Designing a minibinder against a Marinobacter metal-binding protein

How do you get a helix to hold on to a surface made largely of loops? This site on a Marinobacter metal-binding protein mixes cysteines, methionines and other nonpolar residues with a few polar and charged ones. A binder has to cover the greasy parts without stranding polar groups that were comfortable in water.

Target: MNHRIVRVRGRARRMLSAMAFVTAVLGSSAAVAAPVTVYKTATCGCCEAWVTHMRESGFEVAAKDVTQARLYEIKQAAGIGREAASCHTAFINDYVIEGHVPARDVRRVLADAPDGVRGLTVPGMPLSAPGMDVPGRSERYQVLALDGAGGTRVYATHGQR

Starting binder, 68 residues: NLDFLREPLRFFIIYMKALALGGKSKKKLRKIMKKQLKKFLKVAGGDKEAEKLIKEANKKVKKIIKNA

Here is the predicted structure of the unmutated complex.
Amino acid sequence: MNHRIVRVRGRARRMLSAMAFVTAVLGSSAAVAAPVTVYKTATCGCCEAWVTHMRESGFEVAAKDVTQARLYEIKQAAGIGREAASCHTAFINDYVIEGHVPARDVRRVLADAPDGVRGLTVPGMPLSAPGMDVPGRSERYQVLALDGAGGTRVYATHGQR
Amino acid sequence: NLDFLREPLRFFIIYMKALALGGKSKKKLRKIMKKQLKKFLKVAGGDKEAEKLIKEANKKVKKIIKNA
């Protein structure tokens, strides 16, 4: 009886210490960014292609189908004017991501957290933007930073050689 | 009153053009077109004017695929 009790206590203490260490490590690595929430119409194939681009780049994406009318309301609430608008509107943390923004620019804006930037947009549907899938074309396009007051500035230029 | 469909149908045509220019096979293009057509017809909900607009856009996509 004494040998079994001592062995059980020794094993339990080692397991508890290992579990506590593993729990602390897991707790430290549980600080994961929120998923990307994408609002799109059910009929938007290029939106689905952009969702795939984001997932392949390591983002967790929740895509939500809404009516076109509801999508316009979401854009208005996010401060996306007509000239900055694209086919879908996404959110990650407190950023709005409008249209076919490359995943690397989304990752960079999250890491840098630049002053006065509230989101990124690729207006329209440039043929070289991710999700449009035109390899070998170097159509130049810009990612614009949104300031939240209706202003924009160039954040990145892509498609140049 | 069908204006909410015109922009999504325009995006559909542009997207199919991009896929064709990007070298997708005609077989893949037809598969994508058929899947998208089903979604649009579901949104139309039996409205004949909406179906006409969708079918006109799909004719343009069929030409894009034929010329791919």

All structures here are predictions, and every effect on binding is a computational judgment of the predicted interface, not a measurement. Each step mutates the working design, meaning the best so far. Initially that is the starting binder, which the model cannot place on the target with confidence.

1. Ile14 to Arg, in the binder's first helix, leaves the predicted interaction essentially unchanged. A branched hydrocarbon gives way to a long, charged side chain, but neither version docks convincingly, so there are no contacts to compare. Ile14 stays.

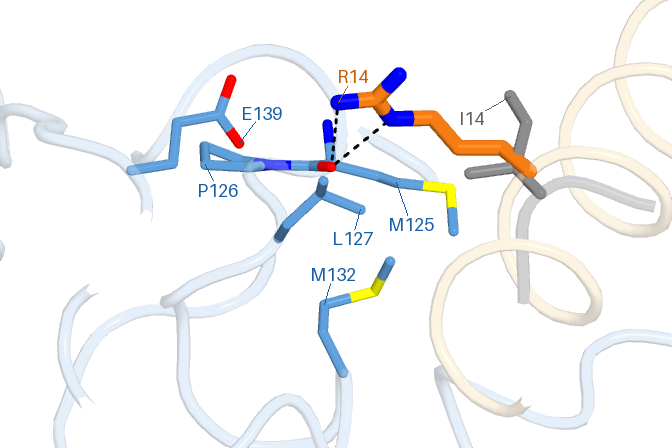
Ile14 to Arg near target Met125, Pro126 and Leu127, with the old side chain gray, the new one orange and target residues blue. Each close-up shows one of several predicted models, with close polar atoms joined by dashes; the text follows the consensus of the predictions, so the two can differ.

2. Tyr15 to Trp with Ala18 to Leu is expected to hurt. Both mutations add bulk to the same face of the first helix. Without a reliable pose, and with two changes at once, this step cannot assign blame. The pair is dropped.

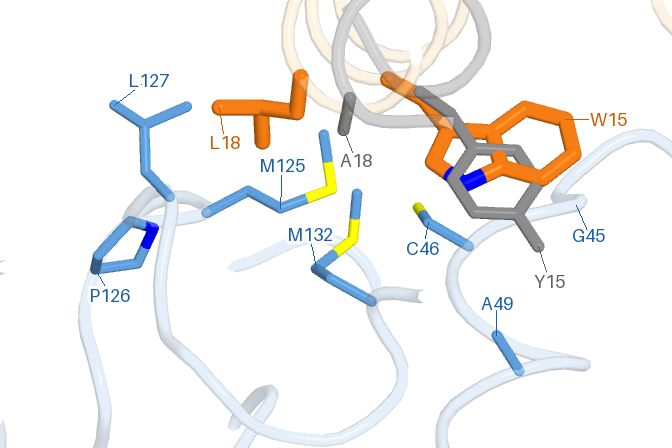
Tyr15 to Trp and Ala18 to Leu, with target Gly45, Cys46, Met125 and Met132.

3. Ala18 to Ser makes the modelled interaction weaker. Serine is more polar than alanine and less comfortable in a helix. Either could matter, but the placement remains too uncertain to say, and Ala18 is retained.

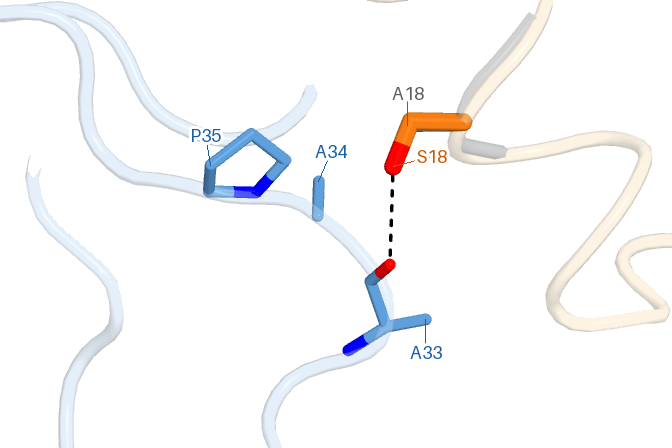
Ala18 to Ser with target Ala33, Ala34 and Pro35, the old binder overlaid on the new pose.

4. Gln36 to Leu with Phe40 to Lys has a negative predicted effect. The second helix loses a hydrogen-bonding amide and swaps an aromatic ring for a charge. No dependable contacts explain the result, and neither mutation is kept.

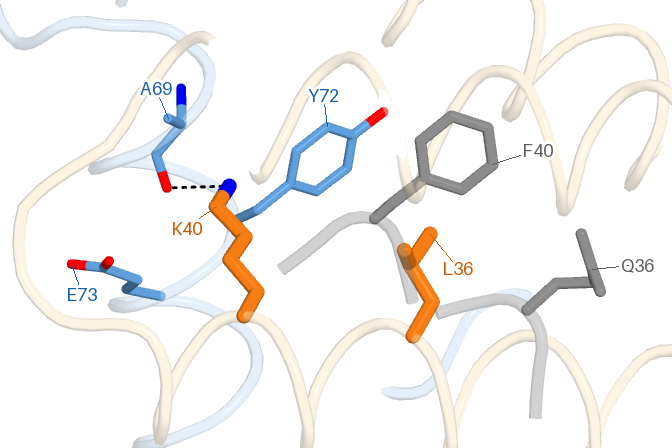
Gln36 to Leu and Phe40 to Lys with target Ala69, Tyr72 and Glu73, the old binder overlaid on the new pose.

5. Glu7 to Met with Gln36 to Leu is predicted to destabilize the complex. Each helix trades a polar side chain for a greasy one, yet the binder still finds no definite seat. Leu36 is shared with step 4 but never tested alone, so it is only a suspect. Both mutations are discarded.

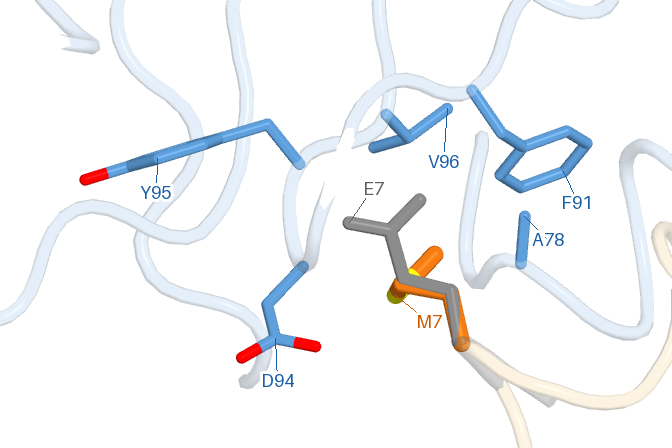
Glu7 to Met with target Phe91, Tyr95 and Val96, the old binder overlaid on the new pose.

6. Phe40 to Tyr is expected to reduce affinity. The only addition is a hydroxyl on a second-helix ring. Burying that group without a partner would be costly, though the uncertain pose cannot show whether that happens. Phe40 stays.

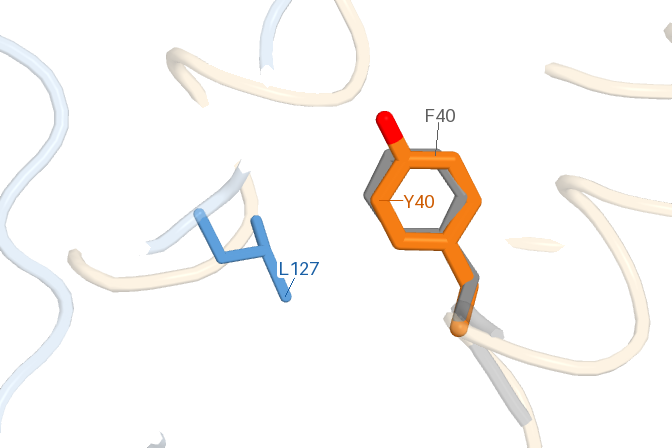
Phe40 to Tyr with target Leu127, the old binder overlaid on the new pose.

7. Pro8 to Arg weakens the modelled interaction. It replaces a rigid ring early in the first helix with a flexible cation. The docking is again too doubtful to supply a reason, and the starting binder remains the working design.

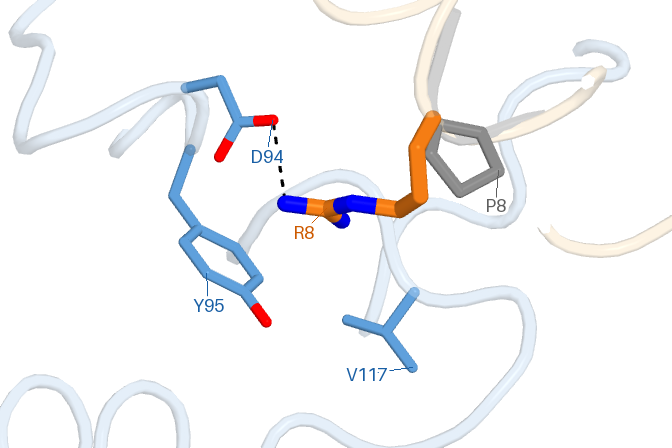
Pro8 to Arg with target Asp94, Tyr95 and Val117, the old binder overlaid on the new pose.

8. Tyr15 to Trp, on its own, is predicted to stabilize the complex. The binder now has a credible pose, with Trp15 resting against target Gly45, Cys46 and Met132. Glycine leaves room for a broad ring, and sulfur-containing side chains pack well against aromatics, so the larger indole plausibly covers this patch better than tyrosine. Trp15 is carried forward. The result also points to Leu18 as the liability in step 2.

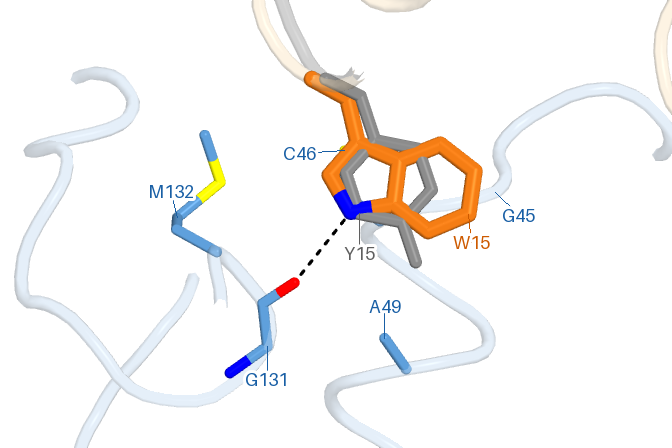
Tyr15 to Trp with target Gly45, Cys46, Gly131 and Met132.

9. Ile14 to Arg, now alongside Trp15, is expected to enhance affinity. Isoleucine only packs against target Met125, whereas arginine keeps that contact and adds a hydrogen bond to the Met125 backbone. Its hydrocarbon stem and polar tip suit a loop offering both kinds of surface. The same mutation made little difference in step 1, presumably because the helix was not yet seated. Arg14 joins the working design.

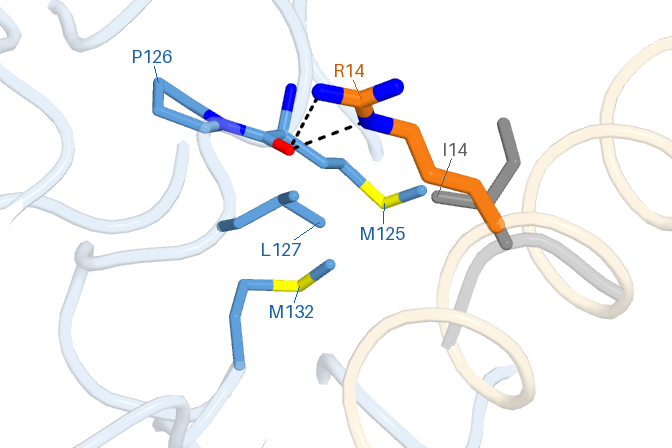
Ile14 to Arg with target Met125, Pro126, Leu127 and Met132.

10. Leu21 to Ala has a strongly negative predicted effect. Leu21, farther along the first helix, lies against target Arg137, and with only a methyl there the model no longer settles on a pose. The binder seems to depend on that contact at this stage, so Leu21 is retained.

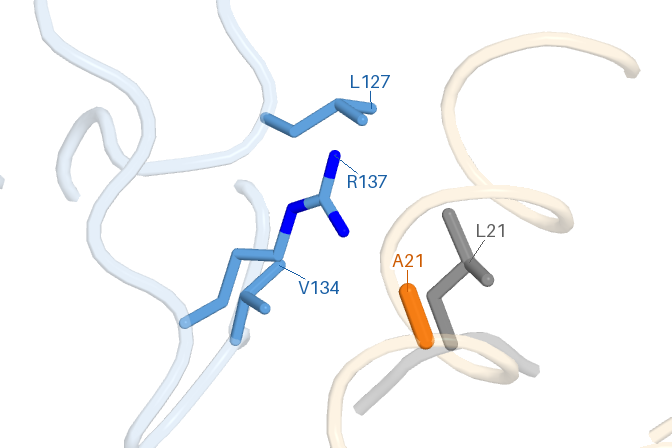
Leu21 to Ala with target Leu127, Val134 and Arg137.

11. Gln36 to Asp is expected to hurt badly. From the second helix, Gln36 hydrogen bonds to the backbone of target Thr43, while the Asp variant has no reliable placement at all. Aspartate is shorter and cannot donate a hydrogen bond, so it probably fails to replace that link. Leucine could not replace it either, which fits steps 4 and 5 without proving their cause. Gln36 stays.

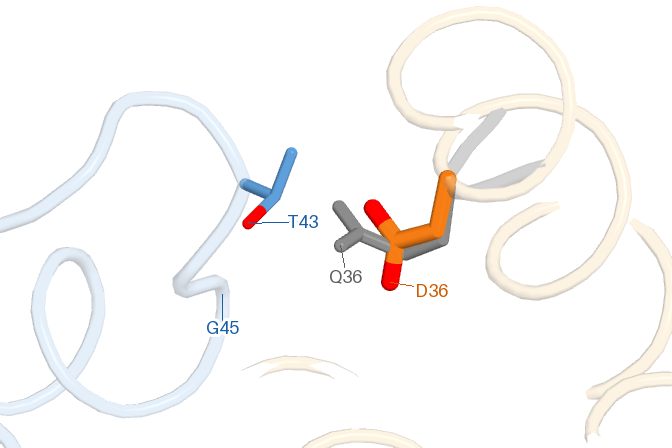
Gln36 to Asp with target Thr43 and Gly45, the variant overlaid on the earlier design's pose.

12. Lys17 to Tyr makes the modelled interaction much stronger. The lysine has no consistent partner, while the tyrosine packs against target Leu127. A ring likely shields this nonpolar loop residue better than a mobile, charged chain can, extending the first helix's footprint. Tyr17 is adopted.

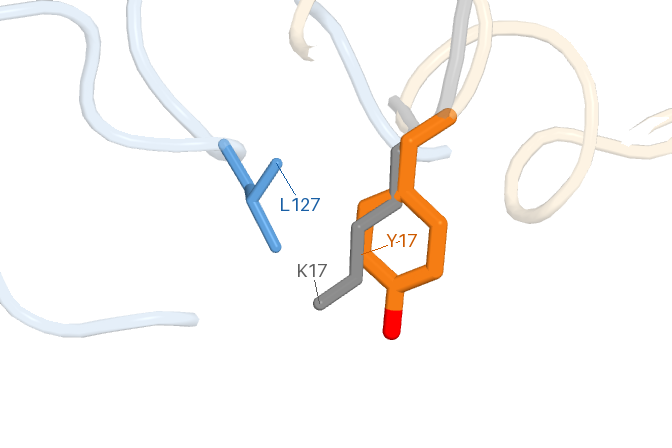
Lys17 to Tyr with target Leu127.

13. Pro8 to Met is predicted to destabilize the complex severely. Pro8 sits against target Gln68, which the methionine only grazes. New contacts appear elsewhere, from binder Phe4 to target Gln68 and Leu71 and from binder Phe11 to target Ser86, but they do not compensate. Since arginine also fared poorly here, proline may be valuable for shaping this end of the helix. It is kept.

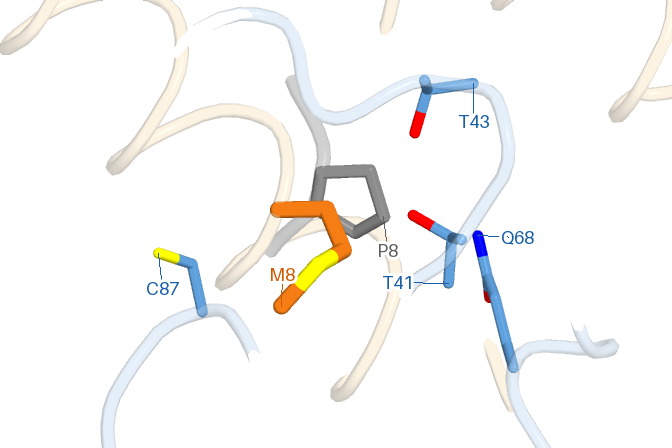
Pro8 to Met with target Thr41, Thr43, Gln68 and Cys87.

14. Phe11 to Gln with Leu21 to Ala is expected to help. Gln11 packs on target Cys87 and Met125 just as the phenylalanine did, and binder Glu7 picks up a contact with target Gln68. By now Leu21 only brushes target Leu127 and Val134, and Ala21 has no lasting contact. Trimming it may be tolerable, unlike in step 10, because Tyr17 now holds that end of the interface. The contacts do not clearly explain the gain, and neither mutation can be credited alone. Both go forward.

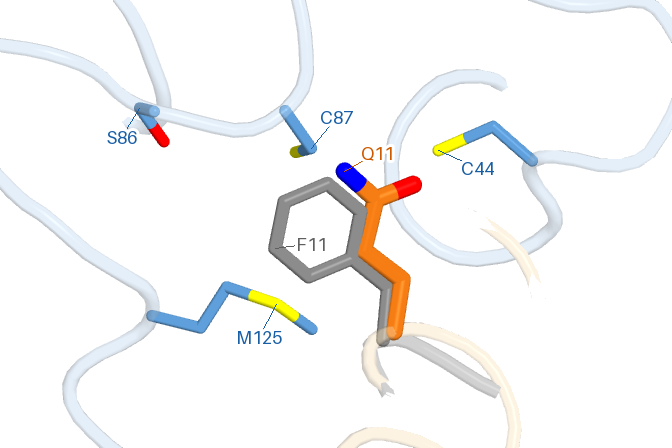
Phe11 to Gln with target Cys44, Ser86, Cys87 and Met125.

15. Tyr17 to Lys is expected to reduce affinity. The packing on target Leu127 disappears, the lysine again finds no steady partner, and a new contact between binder Lys24 and target Val134 does not make up the loss. This reversal supports the reading of step 12 in a second background. Tyr17 stays.

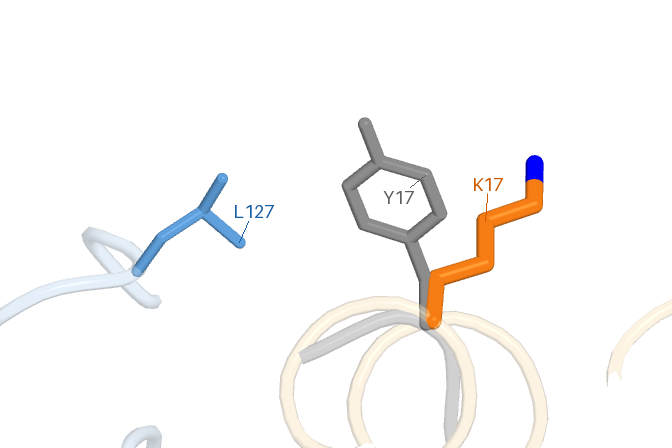
Tyr17 to Lys with target Leu127.

16. Glu7 to Leu is about neutral for predicted binding. Glu7 leans on target Gln68, whereas leucine leans on Tyr72, one turn along the same target helix, and binder Lys24 again meets target Val134. This looks like an even exchange of peripheral contacts, and the working design keeps Glu7.

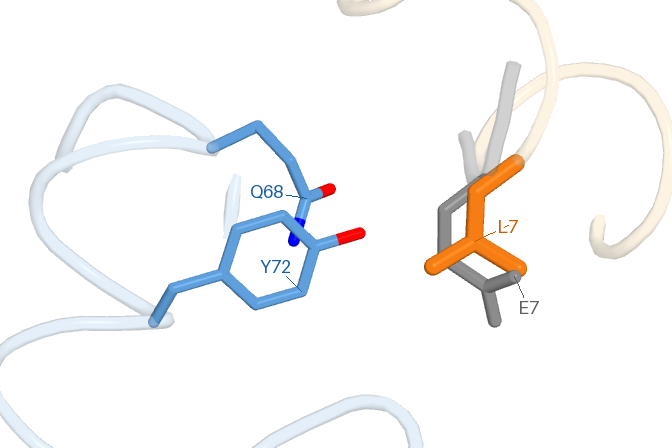
Glu7 to Leu with target Gln68 and Tyr72.

17. Ala18 to Leu makes the modelled interaction far weaker. Ala18 fits against target Met132, but leucine ends up on Met125, which binder Trp15 now touches too. Trp15 loses its hydrogen bond to the target's Gly131 backbone, Gln11 comes off Met125, and Tyr17 comes off Leu127. The likely cause is that leucine is too large for the space and displaces the helix, consistent with step 2. Ala18 is retained.

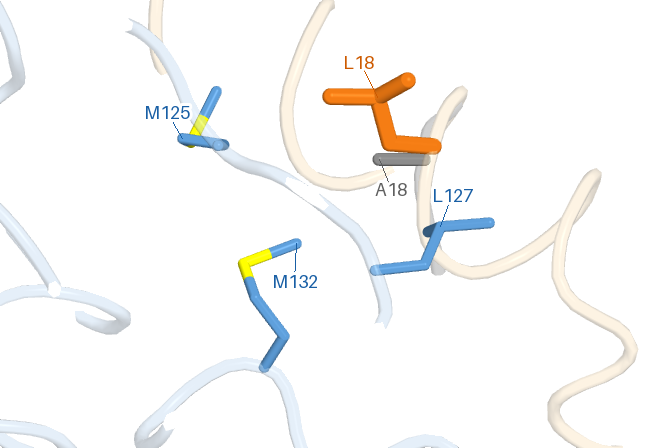
Ala18 to Leu with target Met125, Leu127 and Met132, the old binder overlaid on the new pose.

The best design overall comes from step 14 and carries Phe11 to Gln, Ile14 to Arg, Tyr15 to Trp, Lys17 to Tyr and Leu21 to Ala. Its interface is confidently modelled, and its predicted interaction is far stronger than that of the starting binder.

Final binder: NLDFLREPLRQFIRWMYALAAGGKSKKKLRKIMKKQLKKFLKVAGGDKEAEKLIKEANKKVKKIIKNA

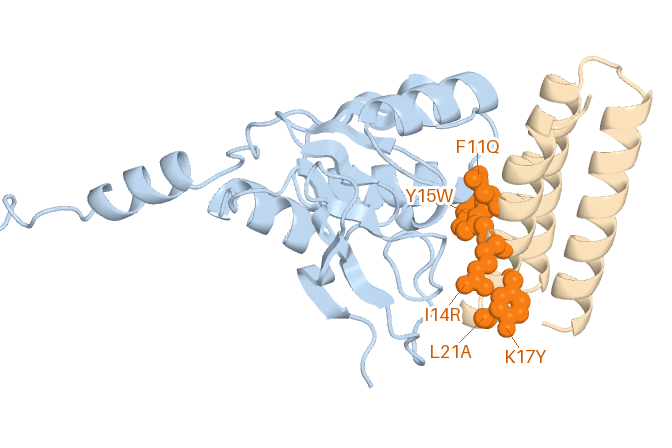
The final complex, with the target pale blue, the binder pale orange and side chains that differ from the start as orange spheres.

So what does this target want? On the binder's first helix, the predictions favor a broad aromatic at 15, with tryptophan covering target Gly45, Cys46 and Met132 and hydrogen bonding to the Gly131 backbone. Position 14 suits a long donor, arginine, which bonds to the Met125 backbone while packing on Met125 and Leu127. Position 17 does best with a ring against Leu127, and 18 with a small nonpolar alanine against Met132. Glutamine serves at 11, beside Cys87 and Met125, and 7 accepts either glutamate or leucine.

On the second helix, the favored design keeps Gln36 bonded to the target's Thr43 backbone and Phe40 packed on Thr43. Binder Lys39 forms a salt bridge with target Glu48, though its contribution is untested.

The predictions argue against leucine or serine at 18, aspartate at 36, lysine at 17, replacing Pro8 and, more tentatively, tyrosine at 40. They also discourage trimming Leu21 before the rest of the interface can carry the load.